Researcher: The target is an antitoxin Xre/MbcA/ParS-like toxin-binding domain-containing protein from Terriglobia, possibly just one domain of it.

Target sequence: MATTPSNREFETIPPGRFITLSVRAGEVFANHQKALGWLQTPNPSLSGRTPLEATATEEGFQEADEVLTRIEFGVLG

Starting nanobody: EVQLVESGGGVVQPGGSLRLSCVASRIGYKLDIVAWYRQTPGNQRDWLATIIFESLEMYADSVKGRFTVSRDNAKNTVYLQMNSLRPEDTALYYCRDLIRNYWGQGTLVTVSS

How does this binder sit?

Modeller: Mostly against the target's helices. With each chain numbered sequentially, CDR2 residues I52, L56 and M58 gather around target F18, while F53 and E54 reach target H32. Binder I33 in CDR1, with L98 and I99 in CDR3, covers target I19 and V23. All structures and binding effects here are computed predictions, not laboratory measurements.

Researcher: What comes of I to V at position 52 with M to F at position 58? Both old residues touch target F18, and I52 also meets target I19 and S22.

Modeller: The design ranks higher, and both changes carry forward. V52 keeps only target F18, while F58 touches target F18 and L52. A smaller side chain beside a larger aromatic one may fit this hydrophobic patch better, though neither can be credited alone.

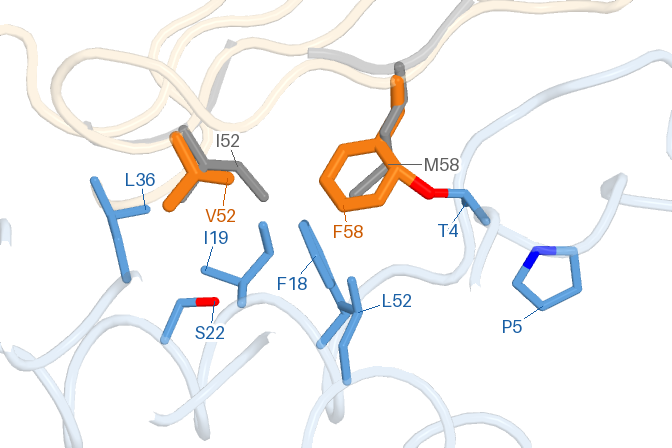
Changes to V52 and F58 near target F18 and L52, with old side chains gray, new ones orange and target residues blue. Here and below, any dashes link polar atoms that lie close in one sampled model; some don't hold up in repeat predictions, and the text doesn't count them.

Researcher: Binder L56 lies against target L36, Q40 and L52. What about L to F at position 56?

Modeller: Computed binding goes down, so leucine stays. F56 touches target F18 and L52 in a shifted pose, and binder I33 and L98 lose target I19. The ring probably needs more room than this spot offers.

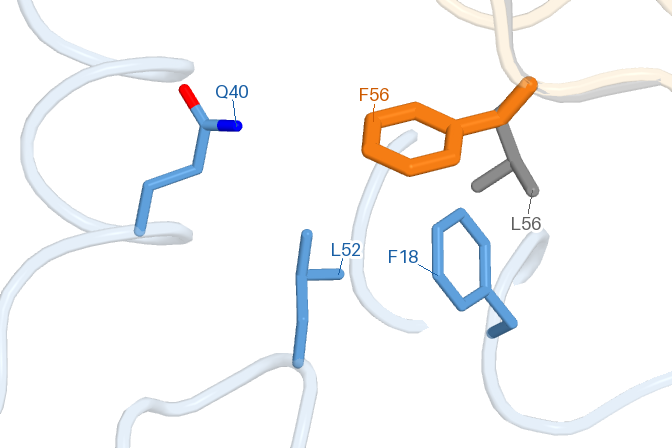
L to F at position 56 near target F18, Q40 and L52, with the old binder overlaid on the new pose.

Researcher: Take L to I at positions 56 and 98, plus I to A at position 99. The old residues touch target L36, Q40 and L52; I13 and I19; and V23, respectively.

Modeller: That ranks lower and is dropped. The pose moves: I56 trades target L52 for F18, I98 loses target I19, and A99 only grazes target V23. Thinner CDR3 packing may contribute.

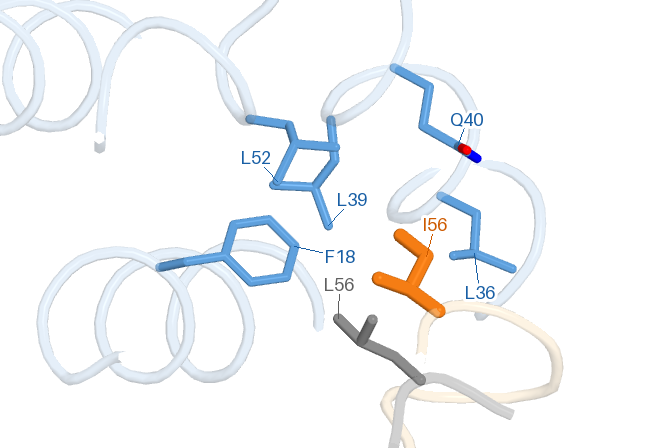
L to I at position 56 near target F18, L36 and Q40.

Researcher: Binder D32 hardly reaches target H32. What does D to L at position 32 do?

Modeller: It is predicted to be helpful and joins the best design so far. Leucine makes just as little contact with that histidine, and binder L56 loses target Q40, so the contacts don't explain the gain.

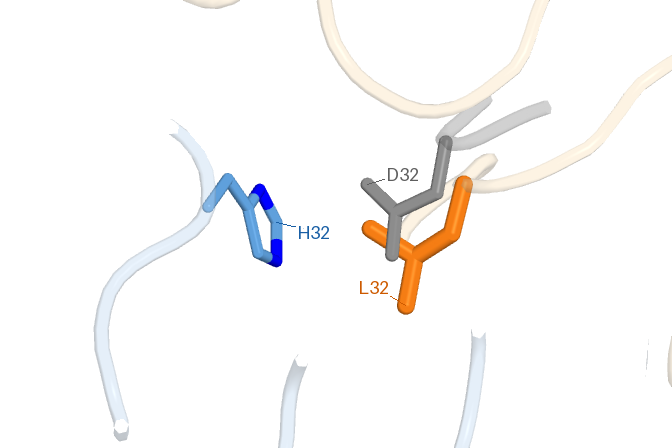
D to L at position 32 beside target H32.

Researcher: And I to Y at position 33 with F to T at position 53? I33 rests on target I19, and F53 on target S22, H32 and L36.

Modeller: The modelled interface deteriorates sharply, and neither change is kept. The binder has no reliable placement. Tyrosine may crowd its site, or threonine may be too small to replace the ring.

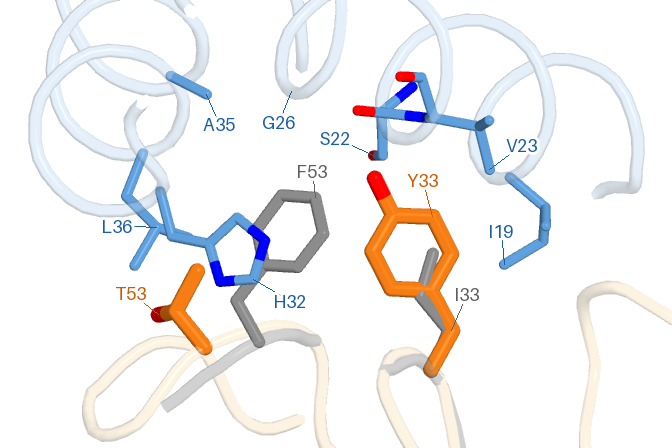
Changes to Y33 and T53, overlaid on the earlier pose near target I19, H32 and L36.

Researcher: Next come L to D at position 32, E to T at position 57 and F to I at position 58. L32 grazes target H32, E57 has no stable contact, and F58 now touches target F10, P14, F18 and L52.

Modeller: This ranks far lower and is discarded. D32 meets target H32, but I58 retains only target F18, the pose shifts, and framework W47 loses target T12 and P14. Isoleucine probably cannot bridge the target's loop and helix as the ring does, though undoing the helpful change at position 32 may also cost something.

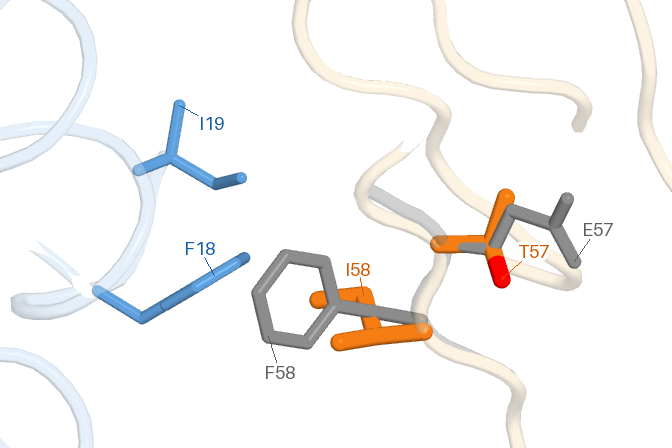
Changes to T57 and I58 with target F18 and I19, the old binder overlaid on the new pose.

Researcher: Binder E54 touches and hydrogen-bonds to target H32, and I99 contacts target V23. How about E to D at position 54 with I to V at position 99?

Modeller: Computed binding is about level, so the pair is not adopted. In a shifted pose, D54 hydrogen-bonds to target Q33 instead, and V99 still reaches target V23. It looks like an even exchange.

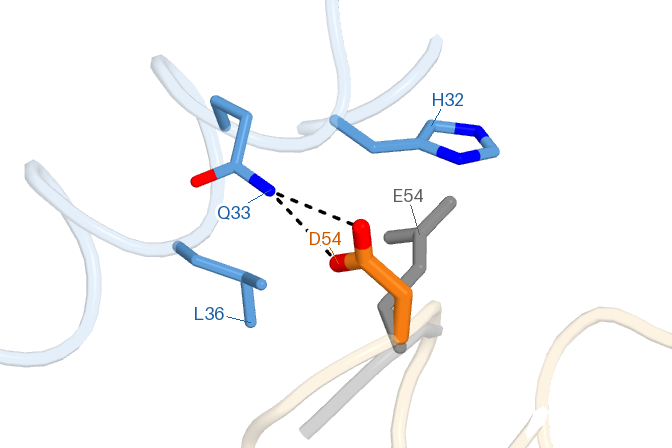
E to D at position 54 near target H32 and Q33.

Researcher: Suppose those same two changes come with L to D at position 98, where leucine touches target I19.

Modeller: Computed binding goes up, and all three enter the best design so far. D54 again bonds to target Q33, while D98 and V99 keep target I19 and V23. Elsewhere, binder T50 gains target P14, and framework K64 forms a salt bridge with target E11. Only D98 separates this from the previous design, so it makes the difference in this combination, perhaps by subtly altering how the binder sits.

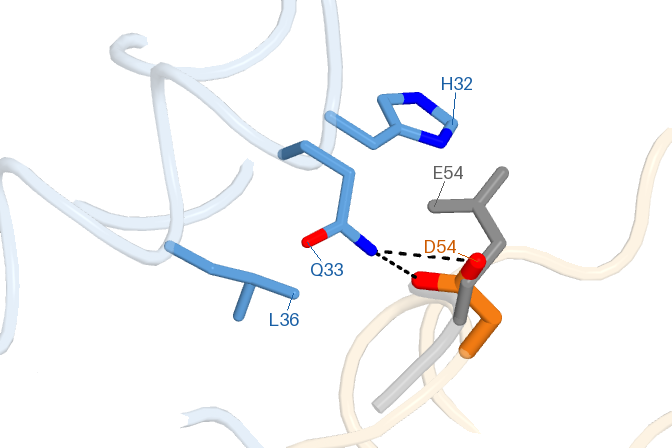
E to D at position 54 with target H32, Q33 and L36.

Researcher: What about V to G at position 52 and D to Y at position 54? V52 touches target F18, and D54 has that bond to target Q33.

Modeller: The pair is predicted to be very harmful and is left out. No dependable pose emerges. Glycine removes a hydrophobic contact and may loosen CDR2, while tyrosine may be too bulky to preserve the hydrogen bond.

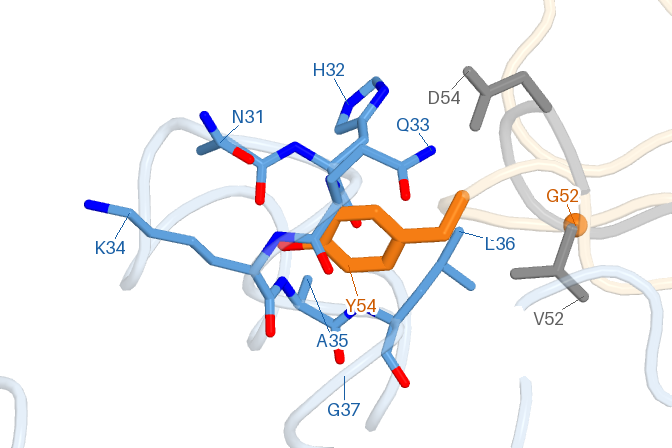
Changes to G52 and Y54, overlaid on the earlier pose near target H32, Q33 and L36.

Researcher: Binder L56 now sits among target F10, F18, L36 and Q40. How does L to H at position 56 fare?

Modeller: It ranks far lower, so L56 remains. The binder's placement becomes uncertain. A polar ring is probably a poor match for these largely hydrophobic neighbours.

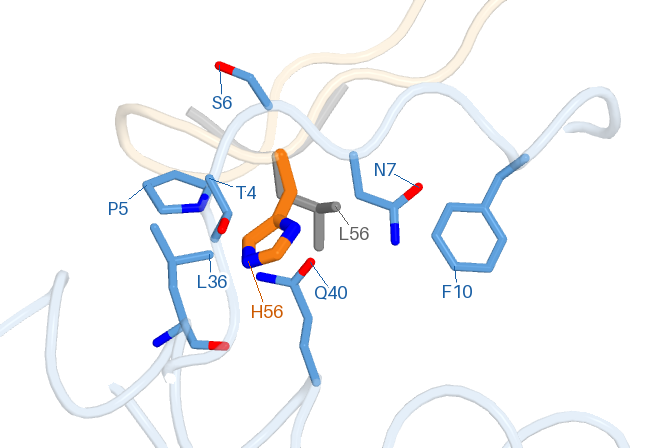
L to H at position 56, overlaid on the earlier pose near target F10, L36 and Q40.

Researcher: Consider E to T at position 57 with N to D at position 101. Neither old residue consistently touches the target.

Modeller: Together they are predicted to be harmless, but bring no gain and aren't kept. The new residues also lack steady contacts, which likely explains the indifference.

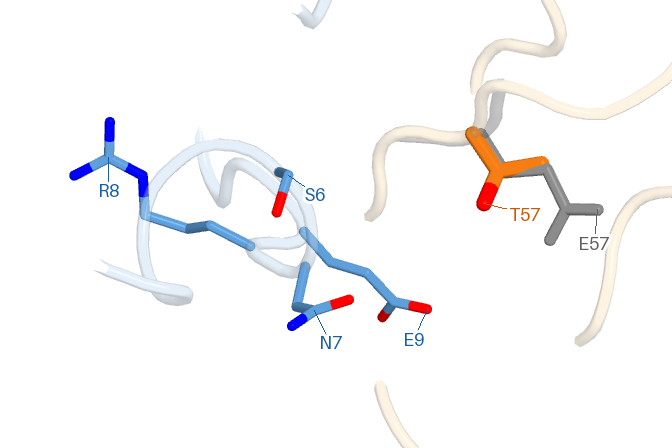
E to T at position 57 near target R8 and E9.

Researcher: And V to I at position 52 with F to I at position 58? V52 touches target F18, and F58 spans target F10, P14, F18 and L52.

Modeller: Computed binding drops steeply, and both are rejected. Binder I52 adds target I19 and S22, but I58 holds only target F18. The pose shifts, breaking the salt bridge to target E11 and binder T50's contact with target P14. Extra helix packing apparently cannot replace the hold on the loop.

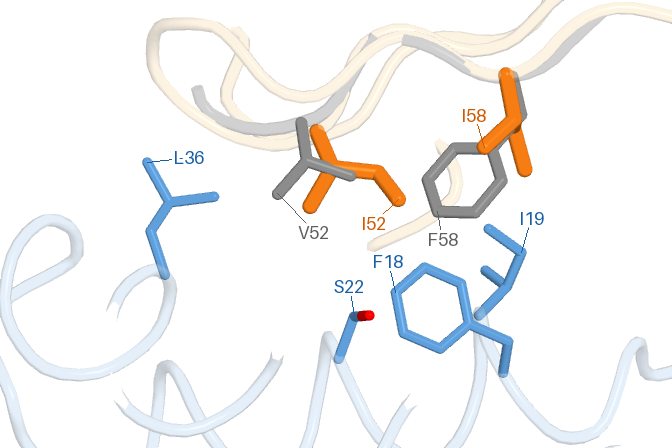
Changes to I52 and I58 near target F18, I19 and S22, with the old binder overlaid on the new pose.

Researcher: What of F to R at position 58 with Y to N at position 59? F58 has those same partners, and Y59 makes a backbone-to-backbone hydrogen bond with target F10.

Modeller: The modelled interface deteriorates greatly, so neither stays. There is no trustworthy pose to inspect. Arginine would bring charge into a hydrophobic patch, and asparagine might disturb the backbone pairing indirectly.

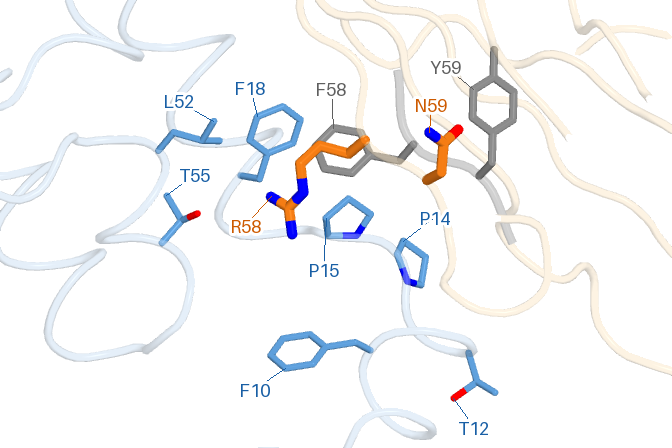
Changes to R58 and N59 near target F10, P14 and F18.

Researcher: Now F to S at position 53, S to L at position 55 and E to Q at position 57. F53 lies on target H32 and L36, S55 brushes target Q33 and L36, and E57 has no regular partner.

Modeller: The design ranks much lower and is set aside. Its pose is unresolved. Losing the aromatic packing is a plausible cause, but the changes aren't separated.

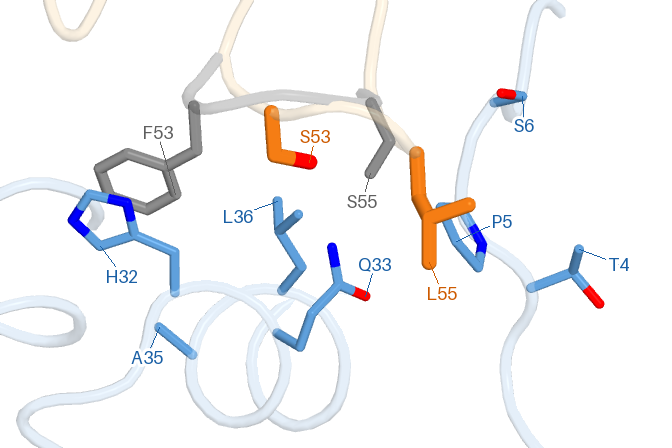
Changes to S53 and L55, overlaid on the earlier pose near target H32, Q33 and L36.

Researcher: What happens with L to N at position 56, where leucine contacts target F10, F18, L36 and Q40?

Modeller: It is predicted to be strongly harmful, and leucine is retained. The binder finds no convincing position. Asparagine is close to leucine in size, which suggests that hydrophobic character matters here as well as shape.

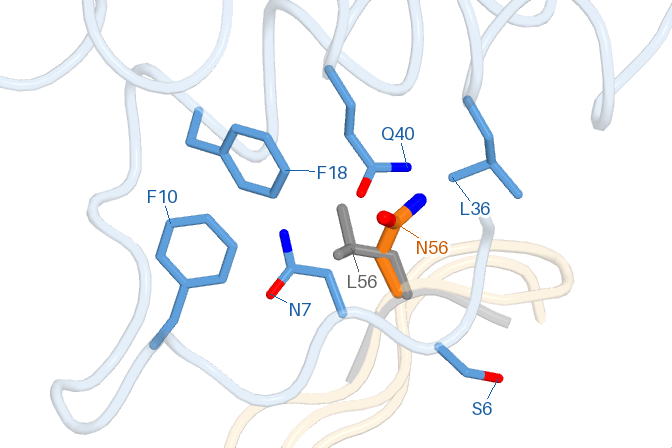
L to N at position 56, overlaid on the earlier pose near target F10, F18 and L36.

Researcher: And L to Q at position 32, where leucine only skims target H32?

Modeller: Computed binding goes down, so L32 stays. Glutamine skims the same histidine, while binder K64 loses its salt bridge to target E11. The preference for leucine may be indirect, perhaps through the shape of CDR1.

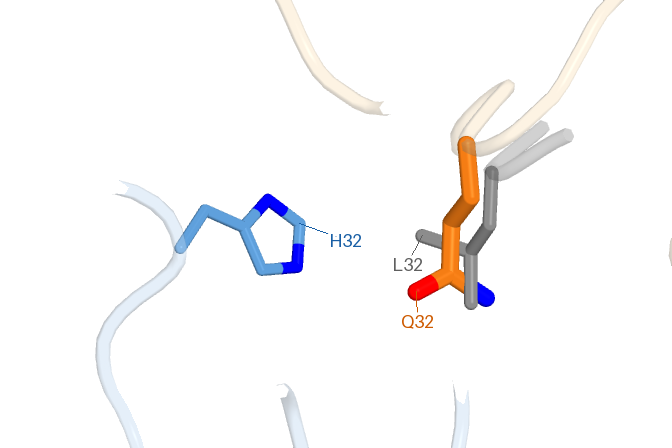
L to Q at position 32 beside target H32.

Researcher: Take T to F at position 50, S to E at position 55 and F to I at position 58. T50 touches target P14, S55 grazes target Q33 and L36, and F58 meets target F10, P14, F18 and L52.

Modeller: That ranks far lower, and nothing carries forward. No pose is credible. A ring at position 50 may crowd the target's loop without making up for the one removed at 58.

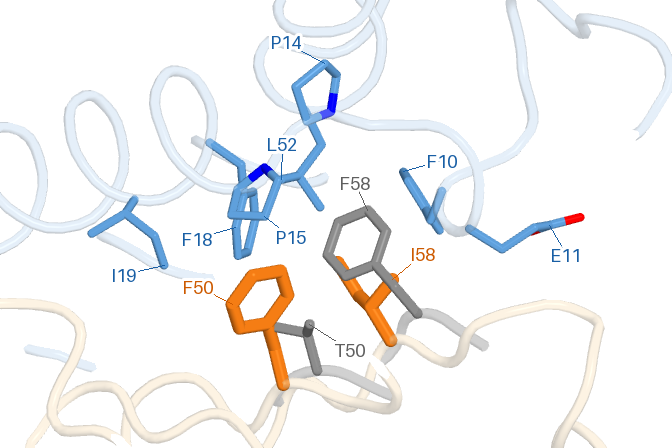
Changes to F50 and I58 near target F10, P14 and F18.

Researcher: How about D to L at position 54 with F to Y at position 58? D54 bonds to target Q33, and F58 occupies the patch around target P14 and F18.

Modeller: The modelled interface deteriorates severely, and both are dropped. The binder cannot be placed with confidence. Leucine's side chain cannot hydrogen-bond, and tyrosine might bury an unpaired hydroxyl. Either could be responsible.

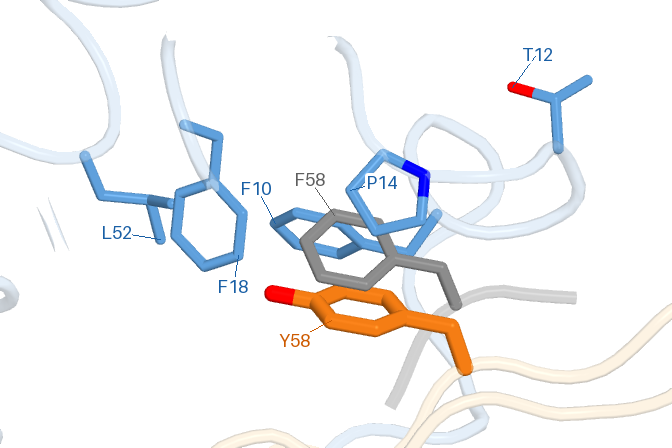
F to Y at position 58 near target F10, P14, F18 and L52.

Researcher: What does N to D at position 101 do alone? N101 has no lasting target contact.

Modeller: The ranking is essentially unchanged, and N101 stays. Aspartate finds no steady partner either. Since the earlier pairing with T57 was also level, both changes appear neutral.

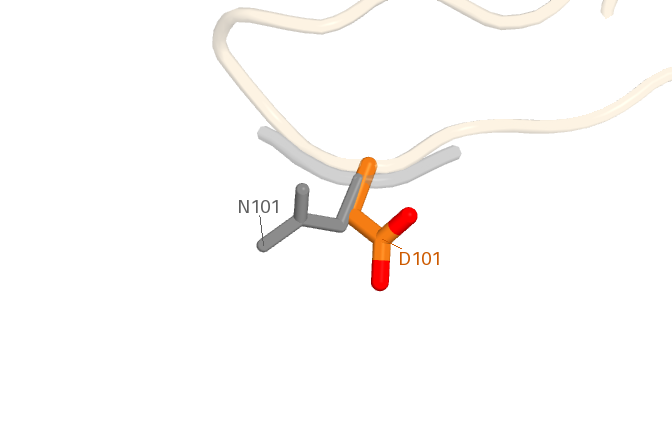
N to D at position 101, with no target residue close enough to draw.

Researcher: Which design is best overall?

Modeller: The one carrying L32, V52, D54, F58, D98 and V99. It ranks far higher than the start, and its predicted interface is moderately confident.

Final sequence: EVQLVESGGGVVQPGGSLRLSCVASRIGYKLLIVAWYRQTPGNQRDWLATIVFDSLEFYADSVKGRFTVSRDNAKNTVYLQMNSLRPEDTALYYCRDDVRNYWGQGTLVTVSS

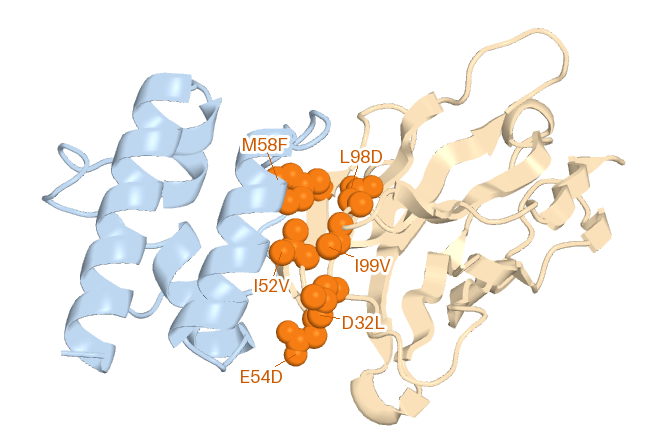
The whole final complex, with the target pale blue, the binder pale orange and side chains that differ from the start as orange spheres.

Researcher: What does this target want from a binder?

Modeller: The predictions favor a closely fitted hydrophobic CDR2 around target F18: compact V52, leucine at 56, and phenylalanine at 58 reaching target F10, P14 and L52. Beside these, binder F53 covers target H32 and L36, and an acidic residue at 54 supplies a hydrogen bond.

The target's loop is held by binder W47 and T50, the Y59 backbone, and K64's salt bridge to target E11, although binder D61 puts a like charge near that glutamate. Binder I33, D98 and V99 cover target I19 and V23. Leucine at 32 and aspartate at 98 are favored for reasons their own contacts leave unclear.

The predictions argue against polar or aromatic residues at 56. They also disfavor every design that replaces F53 or F58, or puts glycine at 52, although those changes always come with others.